The starting design was a nanobody (VHH) of 126 residues, set against Prp, a ribosomal-processing cysteine protease from Anaerotignum.

Target sequence, possibly one domain of the protein: MTEITYTMENGRYTLEAKGHAGYDKHGNDIICAAISALLQMGWAGMERECYAKGEQKQEEGYFWFDCVVSDENRKEADTLMKAVIEGLKLIEEGAPEYLKVQQKGGGGNQN

Starting design: DVQLVESGGGLVQAGGSLRVSCAASGRTSSLIAMGWFRQAPGKEREFVAAILIGSDYTYYADSVKGRFTISRDSAKNTVYLQMNSLKPEDTAVYYCAALGMGEDEEKGRRKFLSYWGQGTQVTVSS

This is the structural model for those sequences.
Amino acid sequence: MTEITYTMENGRYTLEAKGHAGYDKHGNDIICAAISALLQMGWAGMERECYAKGEQKQEEGYFWFDCVVSDENRKEADTLMKAVIEGLKLIEEGAPEYLKVQQKGGGGNQN
Amino acid sequence: DVQLVESGGGLVQAGGSLRVSCAASGRTSSLIAMGWFRQAPGKEREFVAAILIGSDYTYYADSVKGRFTISRDSAKNTVYLQMNSLKPEDTAVYYCAALGMGEDEEKGRRKFLSYWGQGTQVTVSS
Repeated sequence: MTEITYTMENGRYTLEAKGHAGYDKHGNDIICAAISALLQMGWAGMERECYAKGEQKQEEGYFWFDCVVSDENRKEADTLMKAVIEGLKLIEEGAPEYLKVQQKGGGGNQN
Repeated sequence: DVQLVESGGGLVQAGGSLRVSCAASGRTSSLIAMGWFRQAPGKEREFVAAILIGSDYTYYADSVKGRFTISRDSAKNTVYLQMNSLKPEDTAVYYCAALGMGEDEEKGRRKFLSYWGQGTQVTVSS
């Protein structure tokens, strides 16, 4: 099970994915591959399309970034982050045993 | 209700190239990702590459990055894996896989389903 926590507030975007989204012996690996692709797309878009400044870490079973964008790129970064999160929430809905997604911090979390 | 059929496997010399294809048929409008896995004799099946339907964003296992390219023909619901600089270690049965949204018979619940092809043999000789 992969647990994802994220924040987006005032031009700062954080995401942390913990837990093994890795492969098993049967069909579950394509779900994990889809999760991994969404996470990588999110960071690539933040860095390359939104010119985000920050840090990114990745190792087996762990993915994390923390970045900020300038005000002029904020709309694009919000849109990208929301799209990634909606994709992850779709997977969570259809495969809740594989993924949990929650927002933390500043004002997005509704308890 | 989705069928995946692989083609294009075969025997190739080390350093050579090969392209495998996976055609999806049936309820393909529900697919959100397609990809390739492989299994060598006596080993566990391992991830190779995936592509997200819609965005066409691609994701690769570290062992194949820079050598393999996954792509999609959206008009044909077909995914390709171009394998370059092949090594004997790439010898395996290559399976196409897809992830799609299925309808649960119980109302109010959606469920993702994994679909698998029959596999195609790729053999890389030294």

The binder lay across a largely nonpolar, helical face. Its CDR2 residues L52, Y57 and Y59 covered the target from A34 to M41, while framework F37 and F47 met target D29, I30 and A33. In CDR3, A97 and L99 converged on target I30, and F112 reached a second helix. Numbering is sequential along each chain rather than by an antibody scheme, and edits always name binder residues. All structures and binding effects here came from computation, and none was measured.

## Variant 1: F112E

Binder F112 rested on target L90, I91 and G94, with a backbone hydrogen bond to G94. The F112E mutation boosted predicted affinity, and this became the current lead. The glutamate made no steady target contact, but binder L99 gained target I91. Removing the ring may have let CDR3 settle differently.

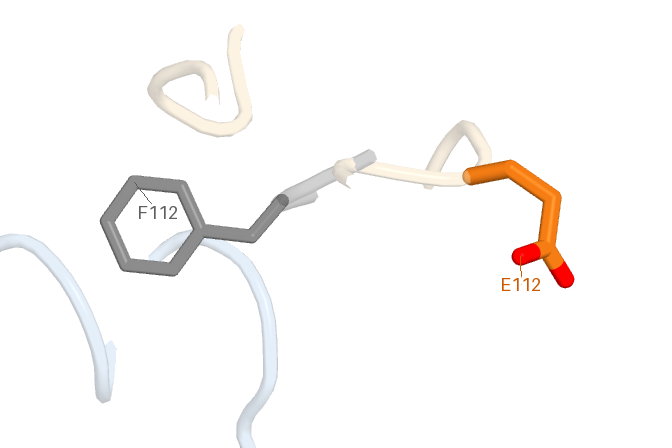
F112E, with the old binder laid onto the new pose, the old side chain gray and the new one orange; no target residue (blue elsewhere) is close enough to be drawn. In every panel, a dashed line is a polar contact in that particular model; the text goes by what most predictions agree on, which may be fewer bonds.

## Variant 2: Y59W

Binder Y59 lay against target S36, A37 and Q40. The effect of Y59W on predicted binding was severely detrimental, and the edit was dropped. No reliable pose emerged. Tryptophan was plausibly too bulky for a site so close to the helix, and it also lacks tyrosine's hydroxyl.

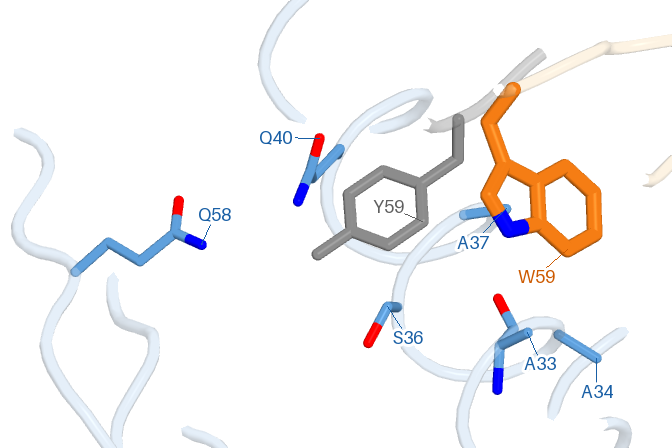
Y59W beside target S36, A37 and Q40.

## Variant 3: S55T/Y57F

In CDR2, S55 grazed target M41, and Y57 covered target A37, Q40 and M41. For this variant, modelled binding persisted about unchanged, so the current lead stayed. T55 packed against M41, F57 kept the tyrosine's partners, and binder L113 picked up target I31. The ring apparently mattered more than its hydroxyl.

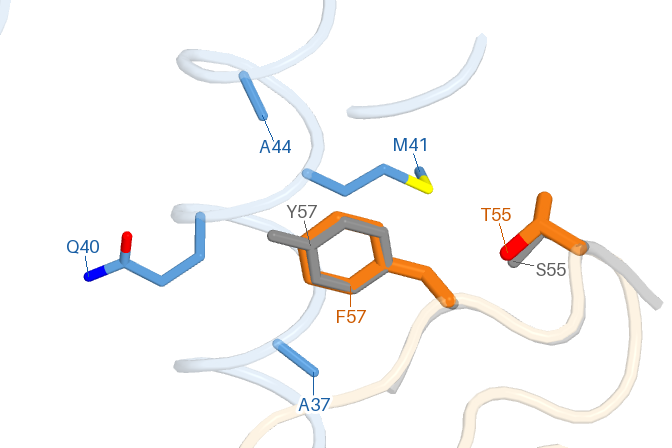
S55T/Y57F with target A37, Q40, M41 and A44.

## Variant 4: S55T/E112A/S114D

Binder S55 brushed target M41, E112 had no lasting partner, and S114 by now only skimmed target G27 and I30. Predicted affinity improved, and all three edits were carried forward.

T55 packed on M41. A112 restored the backbone hydrogen bond to target G94 and fitted against G94 and A95. D114 lightly touched target N28 and I30, while binder L99 lost I91. Alanine may suit a close approach to the helix end, though no edit could take sole credit.

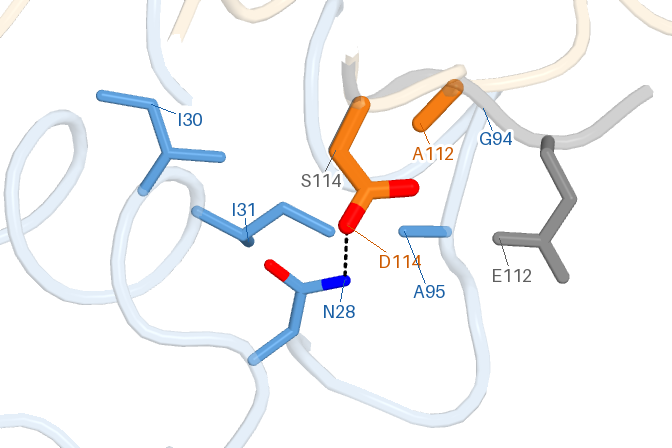
E112A and S114D near target N28, I30, G94 and A95, with the old binder laid onto the new pose.

## Variant 5: L52F/R109L/D114P

Binder L52 nestled among target A34, A37, L38 and M41. R109 had no steady contact, and D114 grazed target N28 and I30. The edited binder was predicted to be far weaker than the current lead and was set aside. Its placement was uncertain. Phenylalanine could have crowded the leucine's site, or proline could have strained CDR3.

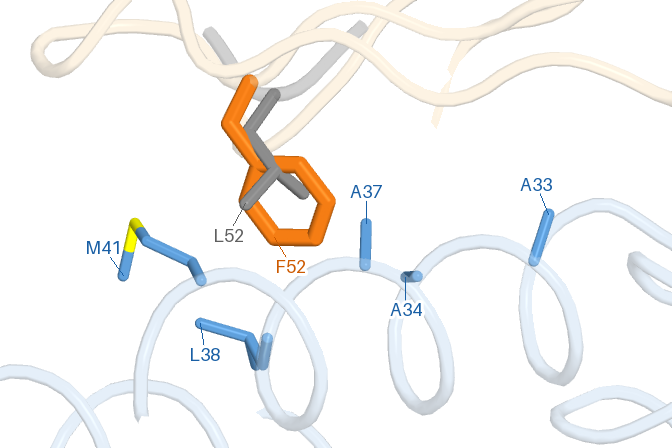
L52F among target A34, A37, L38 and M41.

## Variant 6: A33M/D114R

The binder's A33, in CDR1, just reached target A34, and D114 sat lightly against target N28 and I30. With these edits, the design was expected to bind less strongly, and neither was kept.

M33 packed on target I30, A33 and A34. R114 lay along target D29, I30 and I31, with a salt bridge to D29 and a hydrogen bond to target Y98. Binder L52 lost A34, perhaps displaced by the methionine. A richer set of contacts did not mean a better prediction.

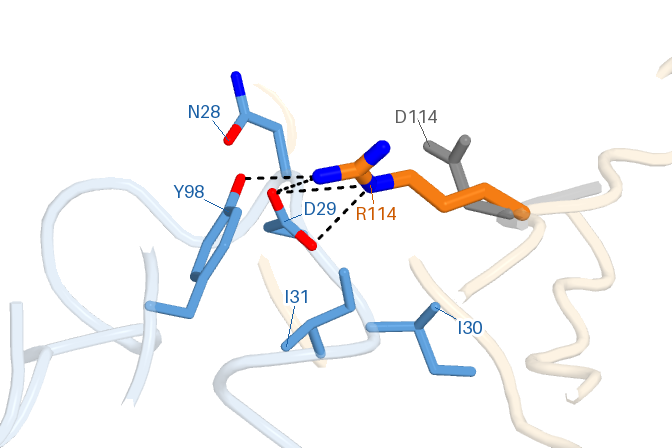
D114R with target D29, I30, I31 and Y98.

## Variant 7: T55R/Y59W/R110K

Binder T55 touched target M41, Y59 covered target S36, A37 and Q40, and R110 lay on target L90 and E93. The mutations badly compromised predicted affinity and were discarded. The complex could not be modelled with confidence. Y59W had done similar damage alone, so little could be inferred about the other edits.

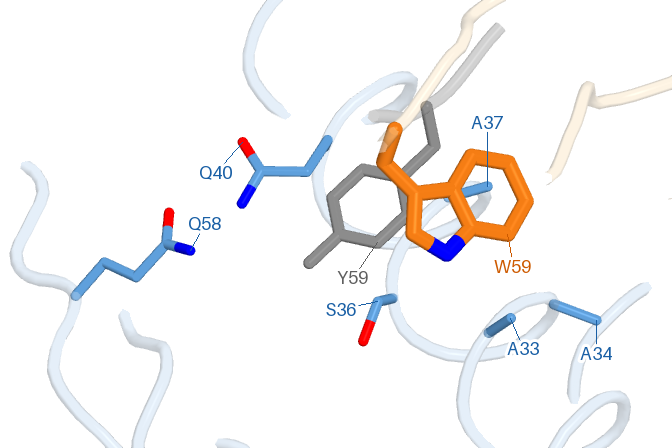
Y59W near target S36, A37, Q40 and Q58.

## Variant 8: A98Y/R109G

In CDR3, A98 only grazed target I30, and R109 had no stable partner. The effect on computed binding was about neutral, leaving the current lead in place. Binder Y98 still just brushed I30, and G109 stayed unengaged. Both positions seemed peripheral, given how much their size could change.

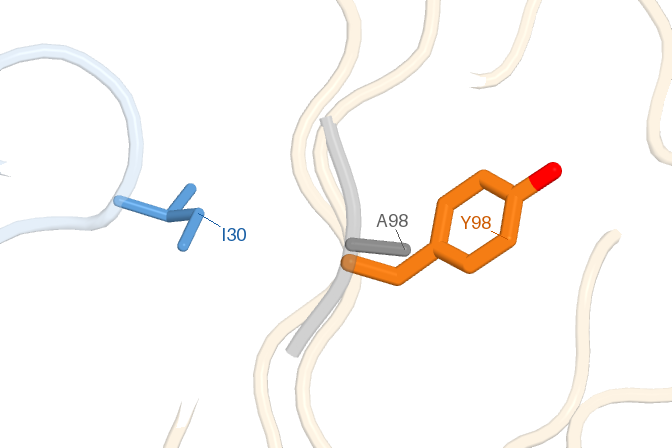
A98Y beside target I30.

## Variant 9: M101F/R110F

Binder M101 rested on target L90 and G94, and R110 on target L90 and E93. For this variant, predicted binding deteriorated sharply, and it was dropped. F101 added target I91 to the methionine's partners, and F110 kept the arginine's, so lost contacts did not explain the result. Rigid rings may have fitted poorly, and position 110 no longer offered a positive charge beside E93.

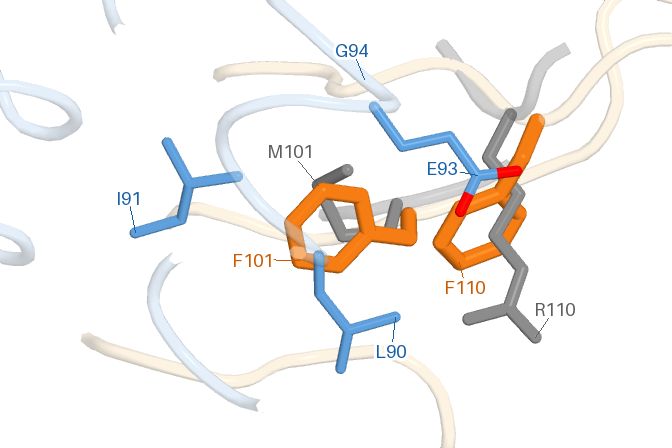
M101F/R110F against target L90, I91, E93 and G94.

## Variant 10: L52I/A97M/A112P

Binder L52 sat among target A34, A37, L38 and M41, A97 touched target I30, and A112 met target G94 and A95, with a backbone hydrogen bond to G94. Predicted affinity was heavily compromised, and the current lead stood.

No dependable pose was found, and each edit was suspect. Isoleucine branches nearer the backbone than leucine, methionine needs more room than alanine, and proline restricts the backbone and removes its amide hydrogen.

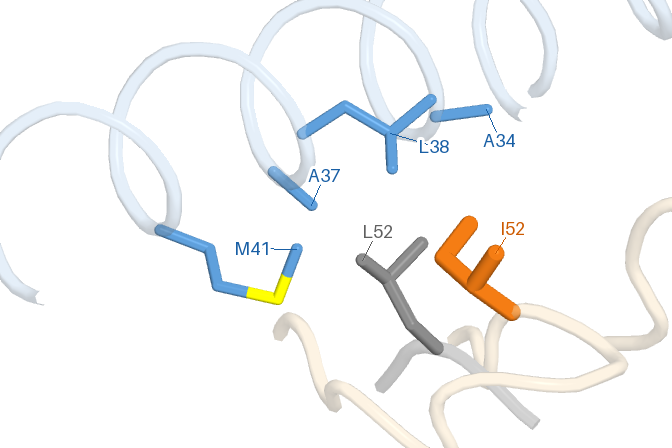
L52I with target A34, A37, L38 and M41.

## Variant 11: I32F

In CDR1, I32 touched target I91. The binder with I32F was predicted to be comparable to the current lead and was not adopted. The ring reached target A34, L38, G87, L90 and I91, spanning both helices. There seemed to be room here, but filling it brought no clear benefit.

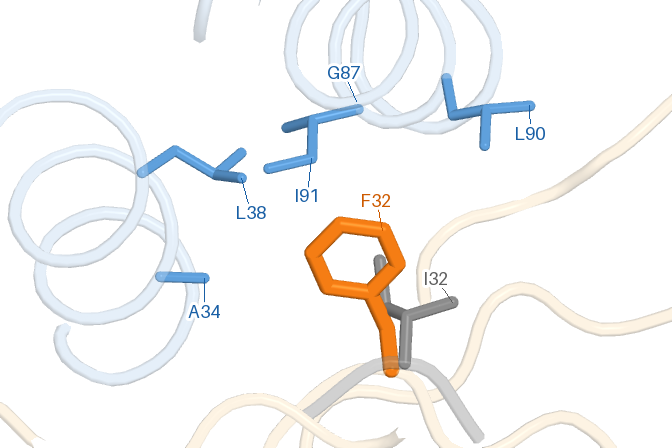
I32F among target A34, L38, G87, L90 and I91.

## Variant 12: Y57D/L99I/D114N

Binder Y57 covered target A37, Q40 and M41, L99 lay on target I30 and I31, and D114 skimmed target N28 and I30. So edited, the design was expected to bind far less strongly, and it was discarded. Its pose was unreliable. Replacing a ring with a short, charged side chain on a mostly nonpolar patch was a plausible cause, though the other edits may have contributed.

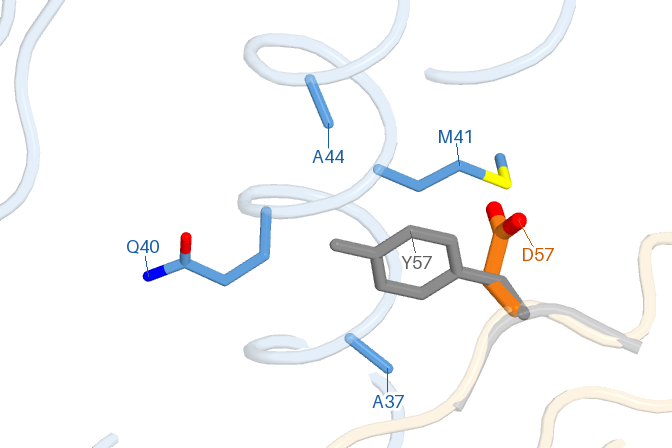
Y57D near target A37, Q40, M41 and A44, with the variant laid onto the earlier design's pose.

## Variant 13: A97T/D114Y

Binder A97 packed against target I30, which D114 also grazed, along with target N28. The mutations greatly reduced predicted affinity and were not retained. The modelling gave no trustworthy placement. Both edits added bulk near I30, so crowding was one possibility.

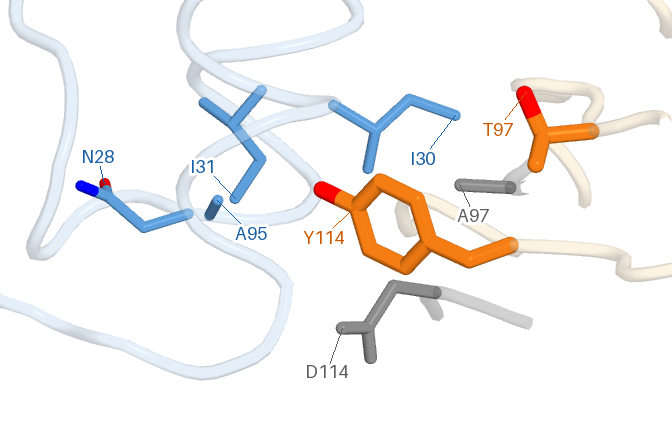
A97T/D114Y near target N28, I30, I31 and A95.

## Variant 14: L52F/D114G

Binder L52 contacted target A34, A37, L38 and M41, while D114 was only loosely against target N28 and I30. The effect on modelled binding was strongly detrimental, and the current lead remained. Again the pose was uncertain. L52F was shared with variant 5, suggesting a poor fit for the ring, but both variants also gave up D114.

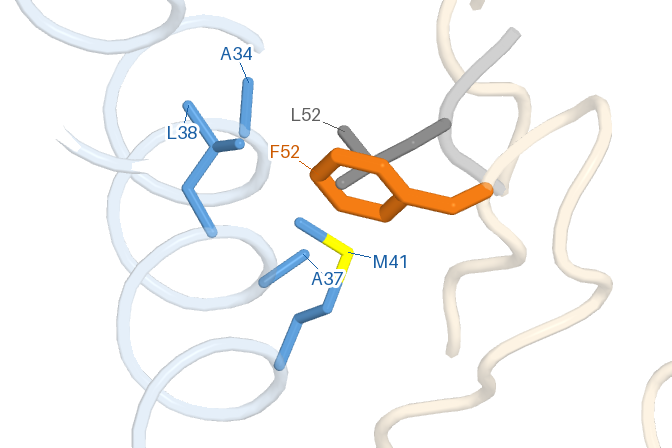
L52F beside target A34, A37, L38 and M41.

## Variant 15: Y57F/M101I

Binder Y57 lay over target A37, Q40 and M41, and M101 over target L90 and G94. For this variant, predicted binding improved, making it the current lead.

F57 kept the tyrosine's partners and reached target A44, while I101 retained only L90. Binder R110 gained a salt bridge to target E93, and L52 lost target A34. The compact isoleucine may have helped R110 settle. Y57F had been part of a neutral pair earlier, but neither edit was tested alone.

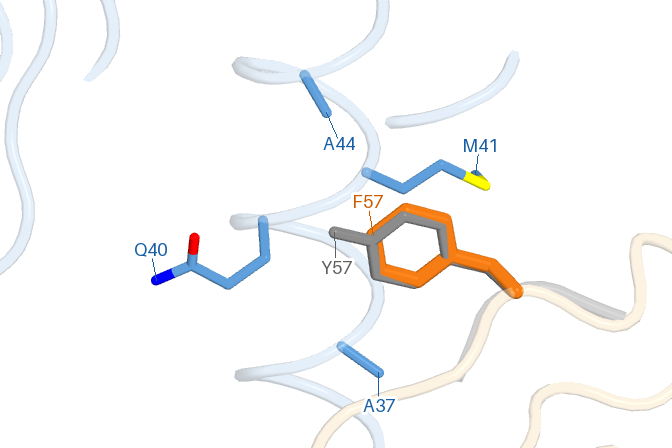
Y57F against target A37, Q40, M41 and A44.

## Variant 16: T55N/I101F

Binder T55 packed on target M41, and I101 on target L90. Predicted affinity fell steeply, and both edits were dropped. N55 barely reached M41, while F101 touched L90 and G94. Elsewhere, binder L52 lost M41, F57 lost A44 and R110 lost L90. As in variant 9, a ring at 101 may have upset the fit, although the more polar asparagine could also have loosened CDR2.

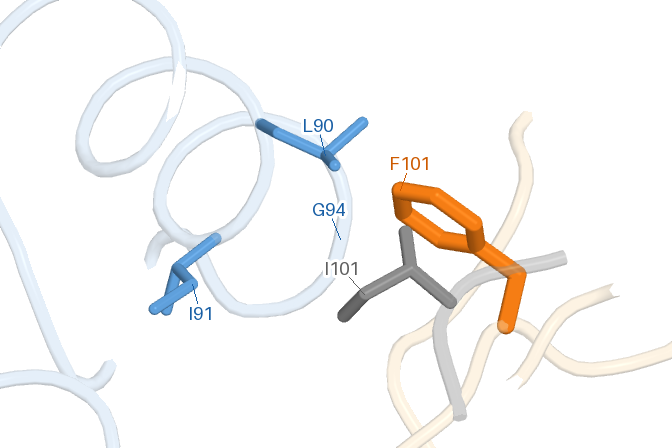
I101F with target L90, I91 and G94.

## The resulting design

Variant 15 was the best overall, carrying S55T/Y57F/M101I/F112A/S114D relative to the start. It was predicted to bind far better than the starting design, with a confidently modelled interface.

Final design: DVQLVESGGGLVQAGGSLRVSCAASGRTSSLIAMGWFRQAPGKEREFVAAILIGTDFTYYADSVKGRFTISRDSAKNTVYLQMNSLKPEDTAVYYCAALGIGEDEEKGRRKALDYWGQGTQVTVSS

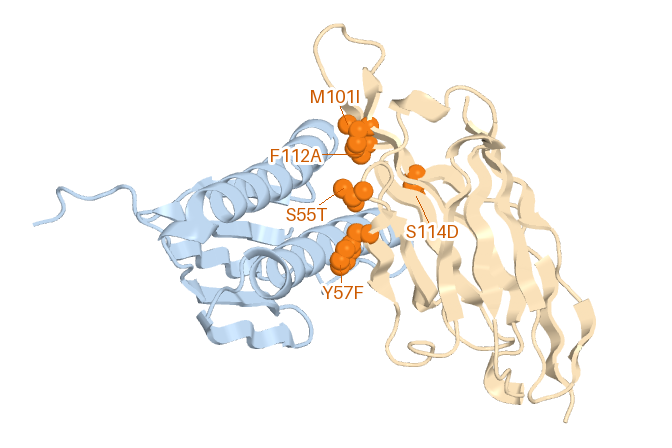
The whole final complex, with the target pale blue, the binder pale orange and the side chains that differ from the start as orange spheres.

## What the target wanted

The predictions favored closely fitted, mostly nonpolar side chains. On the target helix bearing A37, Q40 and M41, that meant leucine at binder 52, threonine at 55, phenylalanine at 57 and tyrosine at 59. Around target D29 to A33, the binder kept aromatic F37 and F47, small A97 and aliphatic L99. On the second helix, the predictions favored isoleucines at binder 32 and 101 against target I91 and L90, arginine at 110 to pair with target E93, and alanine at 112 with its backbone bonded to target G94.

The clearest thing to avoid was tryptophan at binder 59. The predictions also disfavored variants that replaced L52, enlarged A97, or placed aspartate at 57, phenylalanine at 101 or proline at 112, though those edits always came with others. The same caution applied to D114, which made little contact, yet every variant replacing it fared worse. Added bulk at binder 32 and 98 was tolerated without predicted gain, so fit appeared to matter more than extra contact.